# Reshaping a minibinder for a DUF5615 domain

A lone phenylalanine stands out among the aliphatic and polar side chains of this site, with aspartates close by. It belongs to a DUF5615 domain-containing protein from Saprospirales, the target of a 74-residue helical minibinder. All structures and binding effects here are computed, not measured.

Target: MILADENLNFKFVQSLRDEGYPVTTIQDKQLQGISDQMVIEVAQHQSAVVLTEDKDFGELVYAHNLQDTTIIFLRYRKPELEITNKLLLQVVKDYYLKPGKRFITIARGFIRVNEL

Starting binder: SSSELEEEIRRKVERIRELAGSAENLAKFVESFFERIKGLSEEEKVKSLRGLAFYLRIMVLMLEYKKRKREAQQ

Backbone model:
């Protein structure tokens, strides 16, 4: 399951959903979209991708020592939206349901992976 | 035990309701999840419930962070 910050640019949410990923936001109406497929994934896996544009929030989640959590922090400017989205899709493809704990930064066309 | 985890999950749903103002669809999902796993062994139930509790914990963290951030800006 991908847990997205409610302030995330919706292009990222939509592009991940178009690829078939279950993306949930914290807003109540987005919780309405939890499907039978998500039930199966929750039952089979204890892993999350947390997607945020807020570094301090990403660090807070990471510091809570939650196992099998991939934090993806996005830092980009308006002209970089398309390249950032392409890199996000690549990172999610590589790390979705992958065991382990990591903090991934996608910034200005670059990907940095920090693992403990 | 599975019943202890179910109670923990219900408490997290109530916490989310407090923080978000509503959680009716989440509460409905959680109860449907409990029904879907009802026929599983205790070991399989516990594994599934730990997965759900894990996601709800992250949701609670996100909502608590957003609340603190809003209050600090006032």
């Amino acid at each position: 399951m991908i847990l997205a910050d409610e302030n995330l640019n919706f292009k990222f949410v939509q592009s991940l959903r178009d690829e078939g990923y279950p993306v949930t936001t914290i807003q109540d109406k987005q919780l309405q979209g939890i499907s039978d497929q998500m039930v199966i994934e929750v039952a089979q896996h204890q892993s999350a991708v947390v997607l945020t544009e807020d570094k301090d929030f990403g660090e807070l989640v990471y510091a809570h020592n939650l196992q099998d959590t991939t934090i993806i922090f996005l830092r980009y400017r308006k002209p970089e939206l398309e390249i950032t989205n392409k890199l996000l899709l690549q990172v999610v493809k590589d790390y979705y349901l992958k065991p382990g704990k990591r903090f991934i930064t996608i910034a200005r066309g670059f990907i940095r992976v920090n693992e403990l | 035990s599975s019943s202890e985890l179910e109670e923990e999950i219900r408490r997290k749903v109530e916490r989310i309701r407090e923080l978000a103002g509503s959680a009716e669809n989440l509460a409905k999902f959680v109860e449907s999840f409990f029904e879907r796993i009802k026929g599983l062994s205790e070991e399989e139930k516990v594994k599934s419930l730990r997965g759900l509790a894990f996601y709800l914990r992250i949701m609670v963290l996100m909502l608590e962070y957003k609340k603190r951030k809003r209050e600090a800006q006032q």

Every change is to the binder. Each variant is built on and compared with the working design, the best so far.

## S22T/I58S/K66E

I58 rests against target L3, V50 and L66, while S22 and K66 have no steady partner. What follows from changing all three?

Prediction: The variant scores far below the start, with no reliable placement on the target. Stripping a hydrophobic side chain from a hydrophobic patch is a plausible cause, though I58S is not isolated.

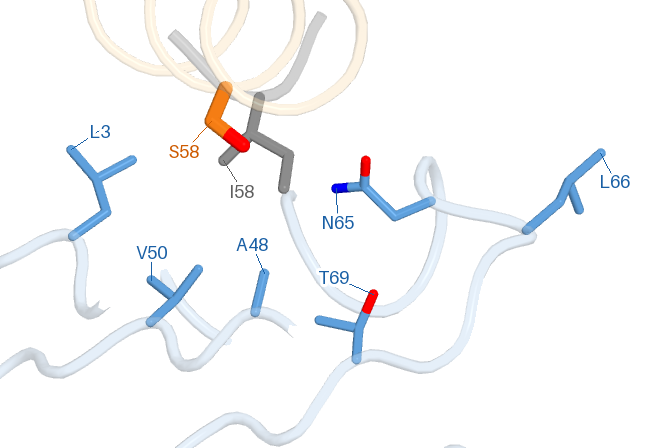
I58S beside target L3, V50 and L66, with the old side chain gray, the new one orange and target residues blue. Throughout, dashed lines are the polar contacts of just the one model drawn; only those that persist from model to model count as bonds in the text.

## S22H/S48N

Loop residue S22 is free, and S48 on helix 3 meets target A43. Do larger polar residues matter here?

Prediction: The score holds level. H22 reaches target K29, while N48 only grazes A43.

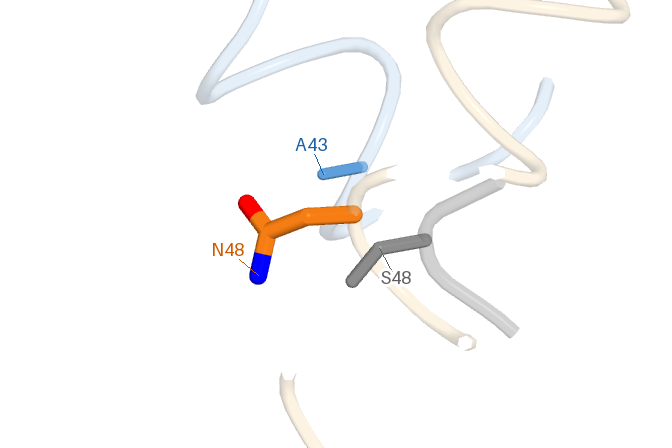
S48N near target A43.

## S32I

S32, on helix 2, has no lasting target contact. What does isoleucine do there?

Prediction: The modelled interface improves, and S32I enters the working design. I32 merely brushes target I34, but binder E24 and N25 gain hydrogen bonds to target D28, so the benefit may be indirect.

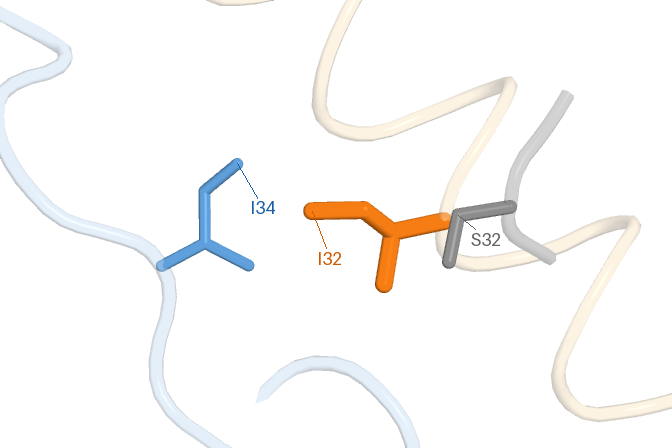
S32I near target I34.

## I37V/K66Y

I37 makes no steady contact, and K66 now forms a salt bridge with target D5 and touches E6. What if a ring replaces that charge as residue 37 shrinks?

Prediction: Little changes. Y66 hydrogen-bonds to D5 and lies against D5 and E6, perhaps compensating for the lost bridge.

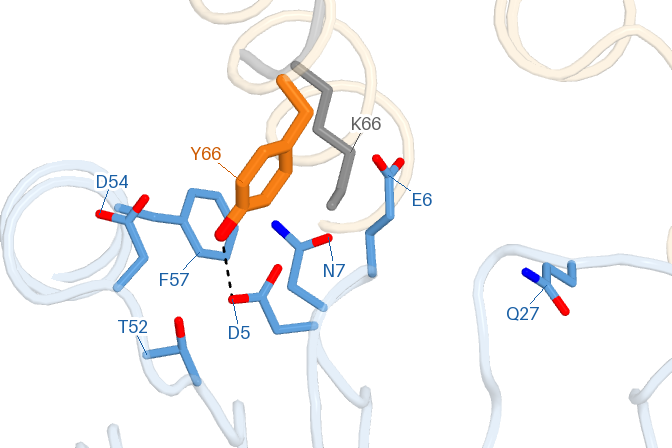
K66Y beside target D5 and E6.

## F54H

F54 lies along target Q46, S47 and A48. How does a polar ring compare?

Prediction: The two score alike. H54 hydrogen-bonds to target T69 and the Q46 and Q67 backbones, but the bonds to target D28 disappear, possibly cancelling any gain.

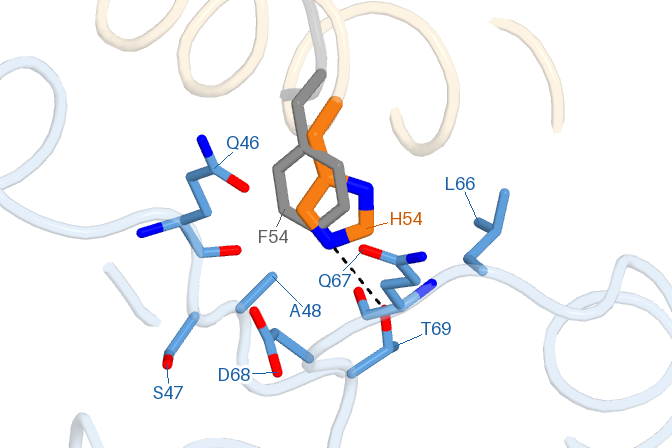
F54H among target Q46, Q67 and T69.

## R50N/R57Y/L61M

On helix 3, R50 skims target Q46, R57 meets target L66, and L61 meets target H64. What comes of replacing them together?

Prediction: The score stays about the same, although Y57 adds target H64 and M61 adds target L60 and V61. Broader contact need not score higher.

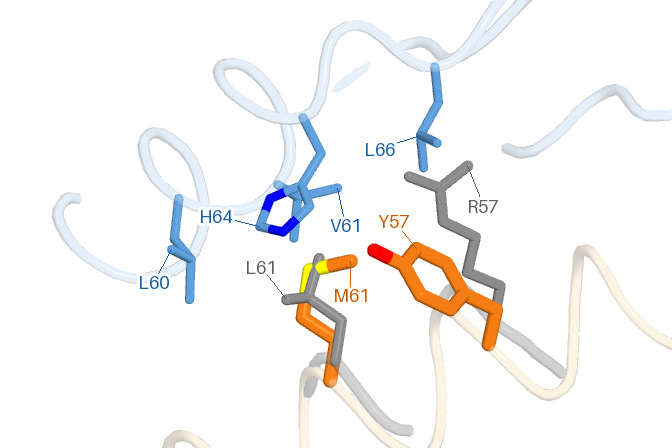
L61M and R57Y near target L60, V61, H64 and L66.

## L26Y/S48L/F54I

L26 touches target L31 and makes a backbone hydrogen bond to D28, S48 meets target A43, and F54 covers target Q46 to A48. How does this trio fare?

Prediction: The modelled interface deteriorates. Y26 shifts to target K29 and Q30, L48 keeps A43, and I54 makes only glancing contact. Losing the flat ring or the D28 bonds could be responsible.

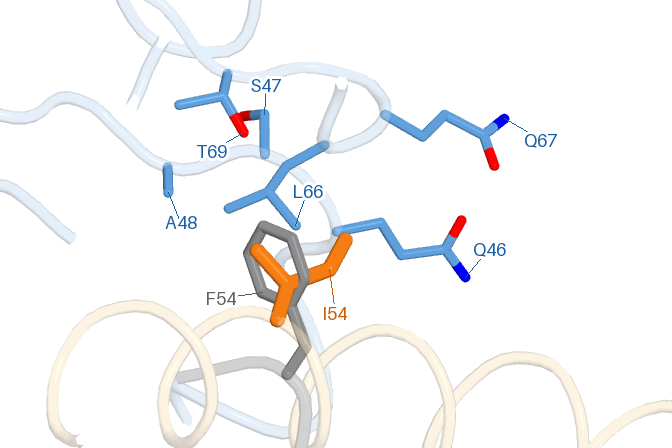
F54I near target Q46, S47 and A48.

## K28I/R57M

K28 grazes target I34, and R57 leans on target L66. What if both become hydrophobic?

Prediction: This scores below the working design. I28 finds no partner, M57 keeps L66, and binder N25 loses its hold on target D28 and L31. Neither change can be blamed alone.

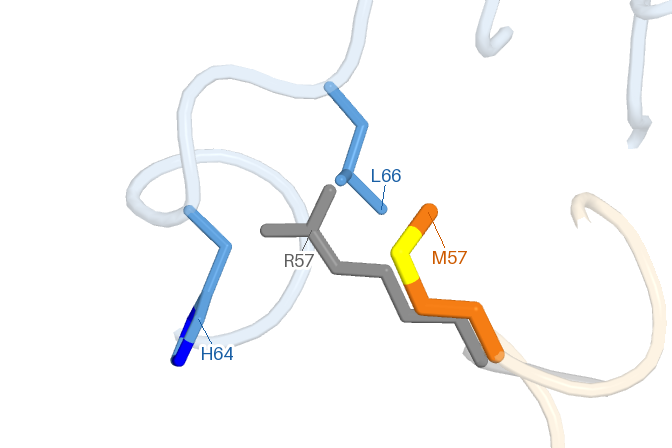
R57M beside target H64 and L66.

## R57H

What happens when only R57, the neighbor of target L66, becomes histidine?

Prediction: The modelled interface deteriorates. H57 scarcely reaches target H64 and L66, suggesting that this small polar ring covers them poorly.

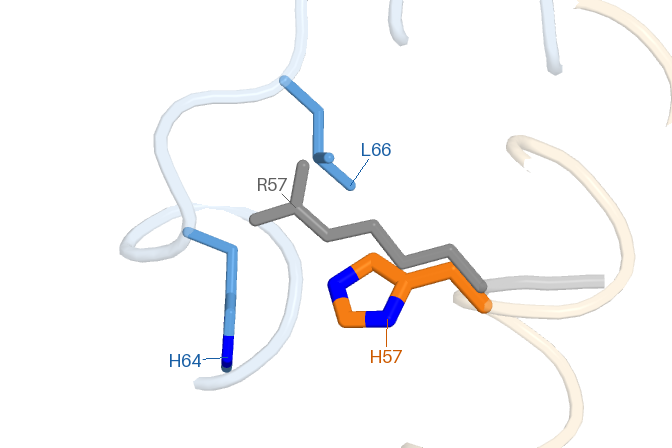
R57H beside target H64 and L66.

## F29T/R57L/Y65A

F29 covers target I34, M38 and V39, and R57 meets target L66. Y65 hydrogen-bonds to target D54 and rests on target F57 and L60. What do smaller side chains do?

Prediction: The variant scores below the working design. The binder shifts, with T29 keeping only I34 and A65 only F57, while L57 touches H64 and L66. Removing two rings probably leaves hydrophobic surface uncovered.

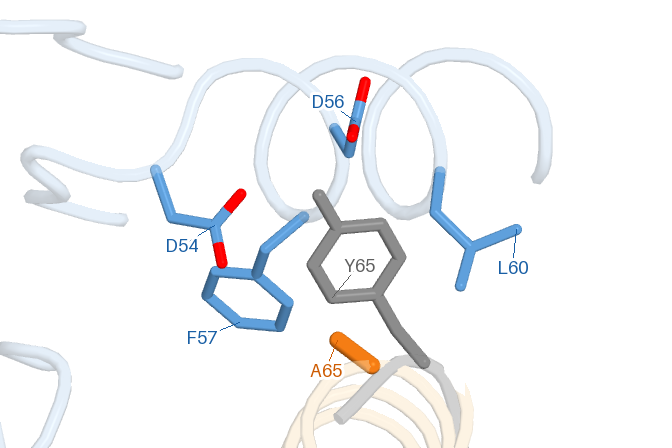
Y65A near target D54, F57 and L60.

## G51S/R57F/K66Y

G51 sits lightly against target V42, H45 and Q46, R57 touches target L66, and K66 pairs with target D5. What do a hydroxyl and two rings bring?

Prediction: The variant scores above the working design, and all three changes carry forward. S51 hydrogen-bonds to the V42 and H45 backbones, F57 meets target H64, and Y66 bonds to D5. Since K66Y appeared in a neutral variant, the other two look likelier contributors, though neither is isolated.

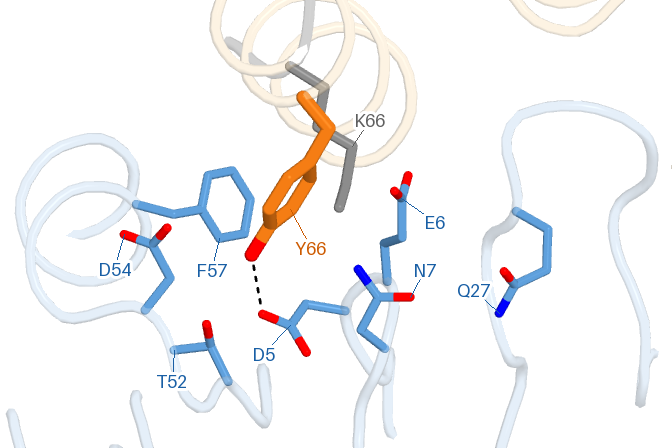
K66Y beside target D5 and E6.

## F29R/L52F/Y65F

F29 covers target I34, M38 and V39, L52 touches target V42, and Y65 hydrogen-bonds to target D54. What results from this reshuffle of charge and rings?

Prediction: The modelled interface deteriorates. R29 leaves its patch for a salt bridge with target D36, F52 adds V39, and F65 stays against D54 without the hydrogen bond. The new contacts apparently fail to repay those losses.

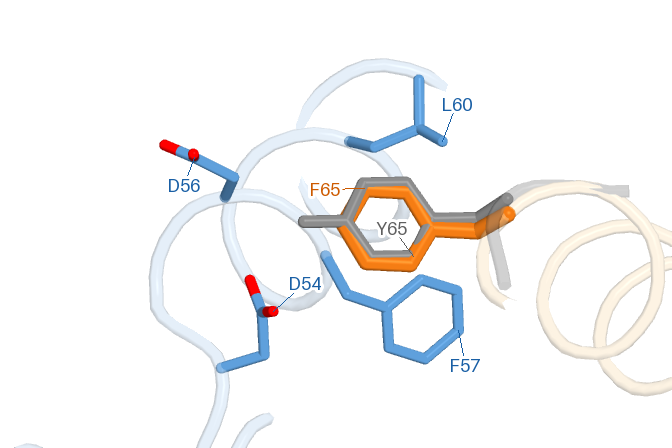
Y65F near target D54, D56, F57 and L60.

## N25L/Y66H

N25 now only skims target L31 and I34, while Y66 bonds to target D5. How do leucine and histidine compare?

Prediction: The modelled interface improves, and both join the working design. L25 settles against target K29, Q30 and L31, and H66 preserves the contacts with D5 and E6. Leucine's added packing is a plausible but unseparated cause.

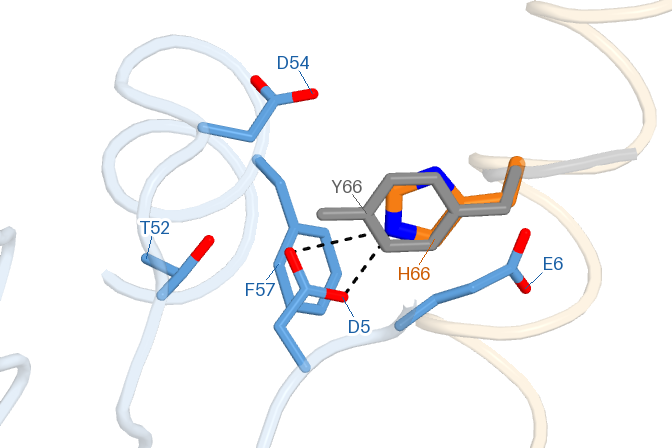
Y66H beside target D5 and E6.

## R36V/Y55N/Y65M

R36 forms a salt bridge with target D36, and Y65 bonds to target D54. Y55 contacts target M1, L3, V42 and A48 and hydrogen-bonds to the H45 and S47 backbones. What if all three are replaced?

Prediction: The score falls far below the working design's, and no dependable complex emerges. Several likely anchors vanish together, so the blame cannot be divided.

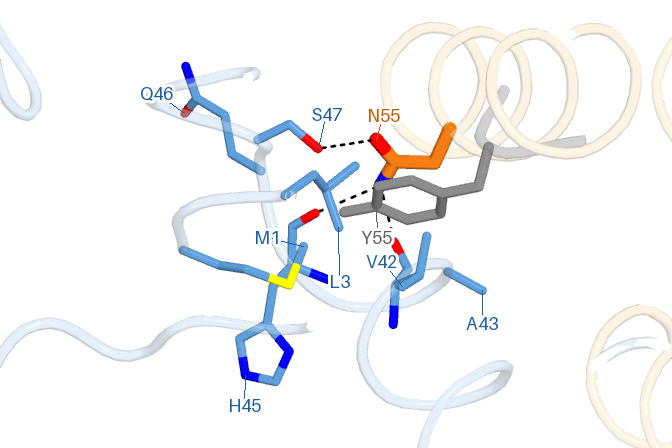
Y55N among target M1, L3, V42, H45 and S47.

## Y55E

Y55 combines hydrophobic contact around target L3 and V42 with backbone hydrogen bonds. What does glutamate alone do there?

Prediction: The modelled interface deteriorates sharply, leaving the binder's position uncertain. The likely cost is losing the ring and placing a charge among nonpolar side chains.

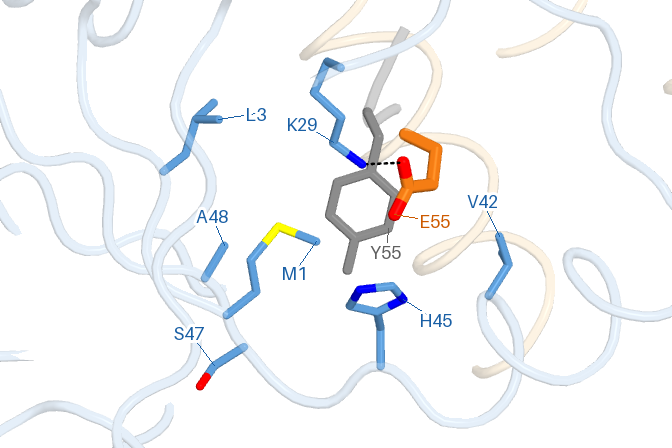
Y55E among target M1, L3, V42 and A48.

## F33T/R36Y/K69P

F33 rests on target V39, V42 and A43, while R36 and K69 form salt bridges with target D36 and D54, respectively. How does this set perform?

Prediction: It scores far below the working design and yields no trustworthy pose. Lost packing, lost charges and a helix-disrupting proline could each contribute.

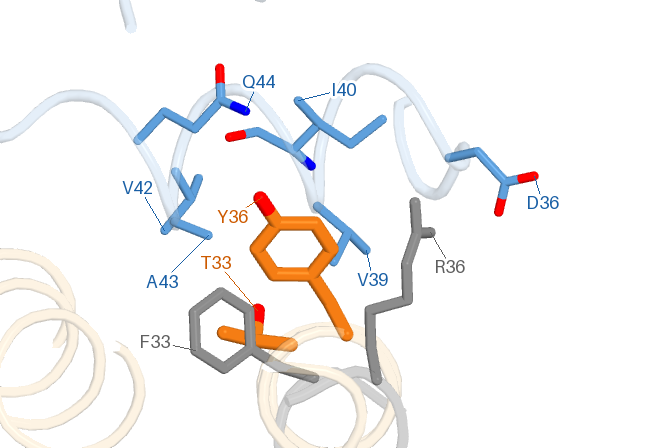
F33T and R36Y near target D36, V39, V42 and A43, with the variant laid onto the earlier design's pose.

## L25N/H66K

L25 lies along target K29 to L31, and H66 bonds to target D5. What does restoring both starting residues do?

Prediction: The modelled interface deteriorates greatly. N25 has no steady partner, and K66 bridges to target E6 and D28 instead of D5. This supports the L25/H66 pair without separating their roles.

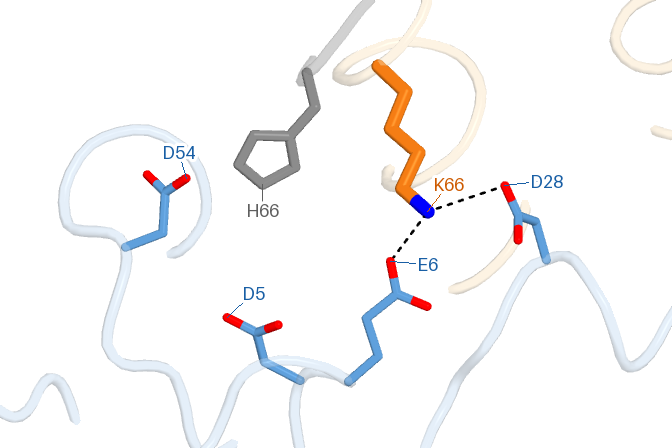
H66K near target D5, E6 and D28.

## S51F

S51 hydrogen-bonds to the backbones of target V42 and H45. What does phenylalanine offer instead?

Prediction: The variant scores far below the working design. F51 touches target V42 and Q46 to A48, but the hydrogen bonds go, and binder F54 and Y55 lose contacts. The ring probably crowds a space suited to glycine or serine.

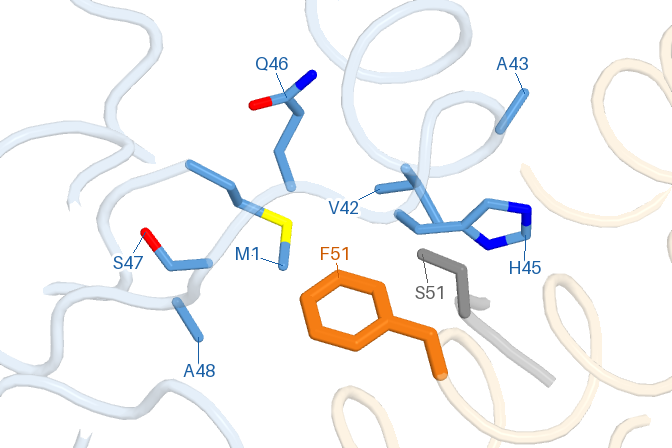
S51F among target V42, H45, Q46, S47 and A48.

## F29W

F29 spans target I34, M38 and V39. Does a larger ring make a difference?

Prediction: The score is essentially unchanged, so F29 stays. W29 also reaches target L31 and V42, suggesting room for either ring.

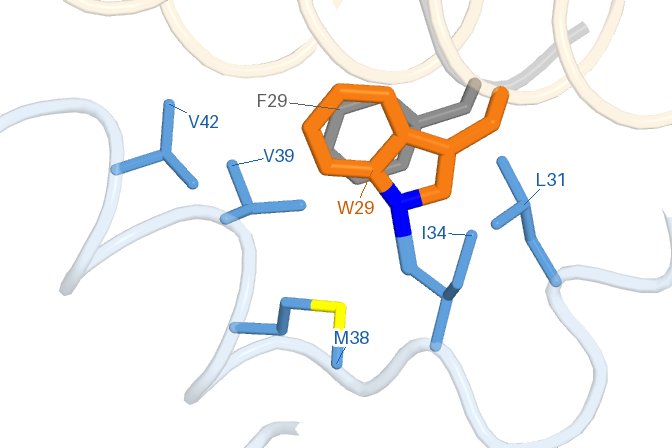
F29W among target L31, I34, M38, V39 and V42.

## What this target wants

The best design carries N25L/S32I/G51S/R57F/K66H. It scores far above the start, with a confidently predicted interface.

Final binder: SSSELEEEIRRKVERIRELAGSAELLAKFVEIFFERIKGLSEEEKVKSLRSLAFYLFIMVLMLEYHKRKREAQQ

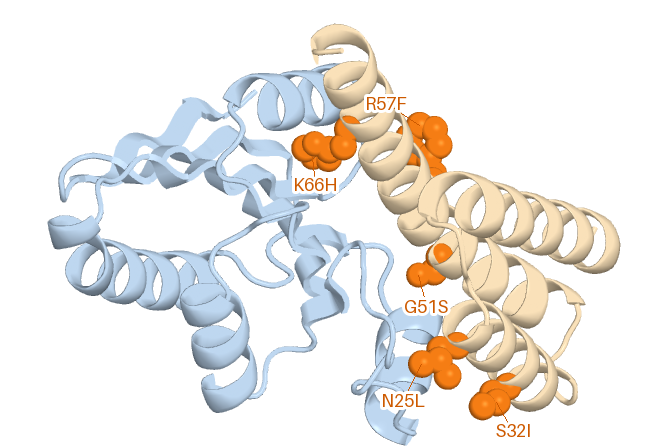
The final complex, with the target pale blue, the binder pale orange and side chains that differ from the start as orange spheres.

On helix 3, the predictions favor tyrosine at binder position 55, beside target M1, L3 and V42, and a small residue at 51, where serine bonds to the target backbone. Position 54 accepts phenylalanine or histidine. On helix 2, they favor isoleucine over serine at 32 and accept phenylalanine or tryptophan at 29.

Evidence from combined changes is less direct. It favors hydrophobic L25, F33 and I58, a large ring at 57 near target H64 and L66, and partners for the target's aspartates: R36 for D36, H66 for D5, and Y65 and K69 for D54.

The predictions argue against glutamate at 55, bulk at 51 and histidine at 57, and more tentatively against trading hydrophobic coverage for small or charged side chains.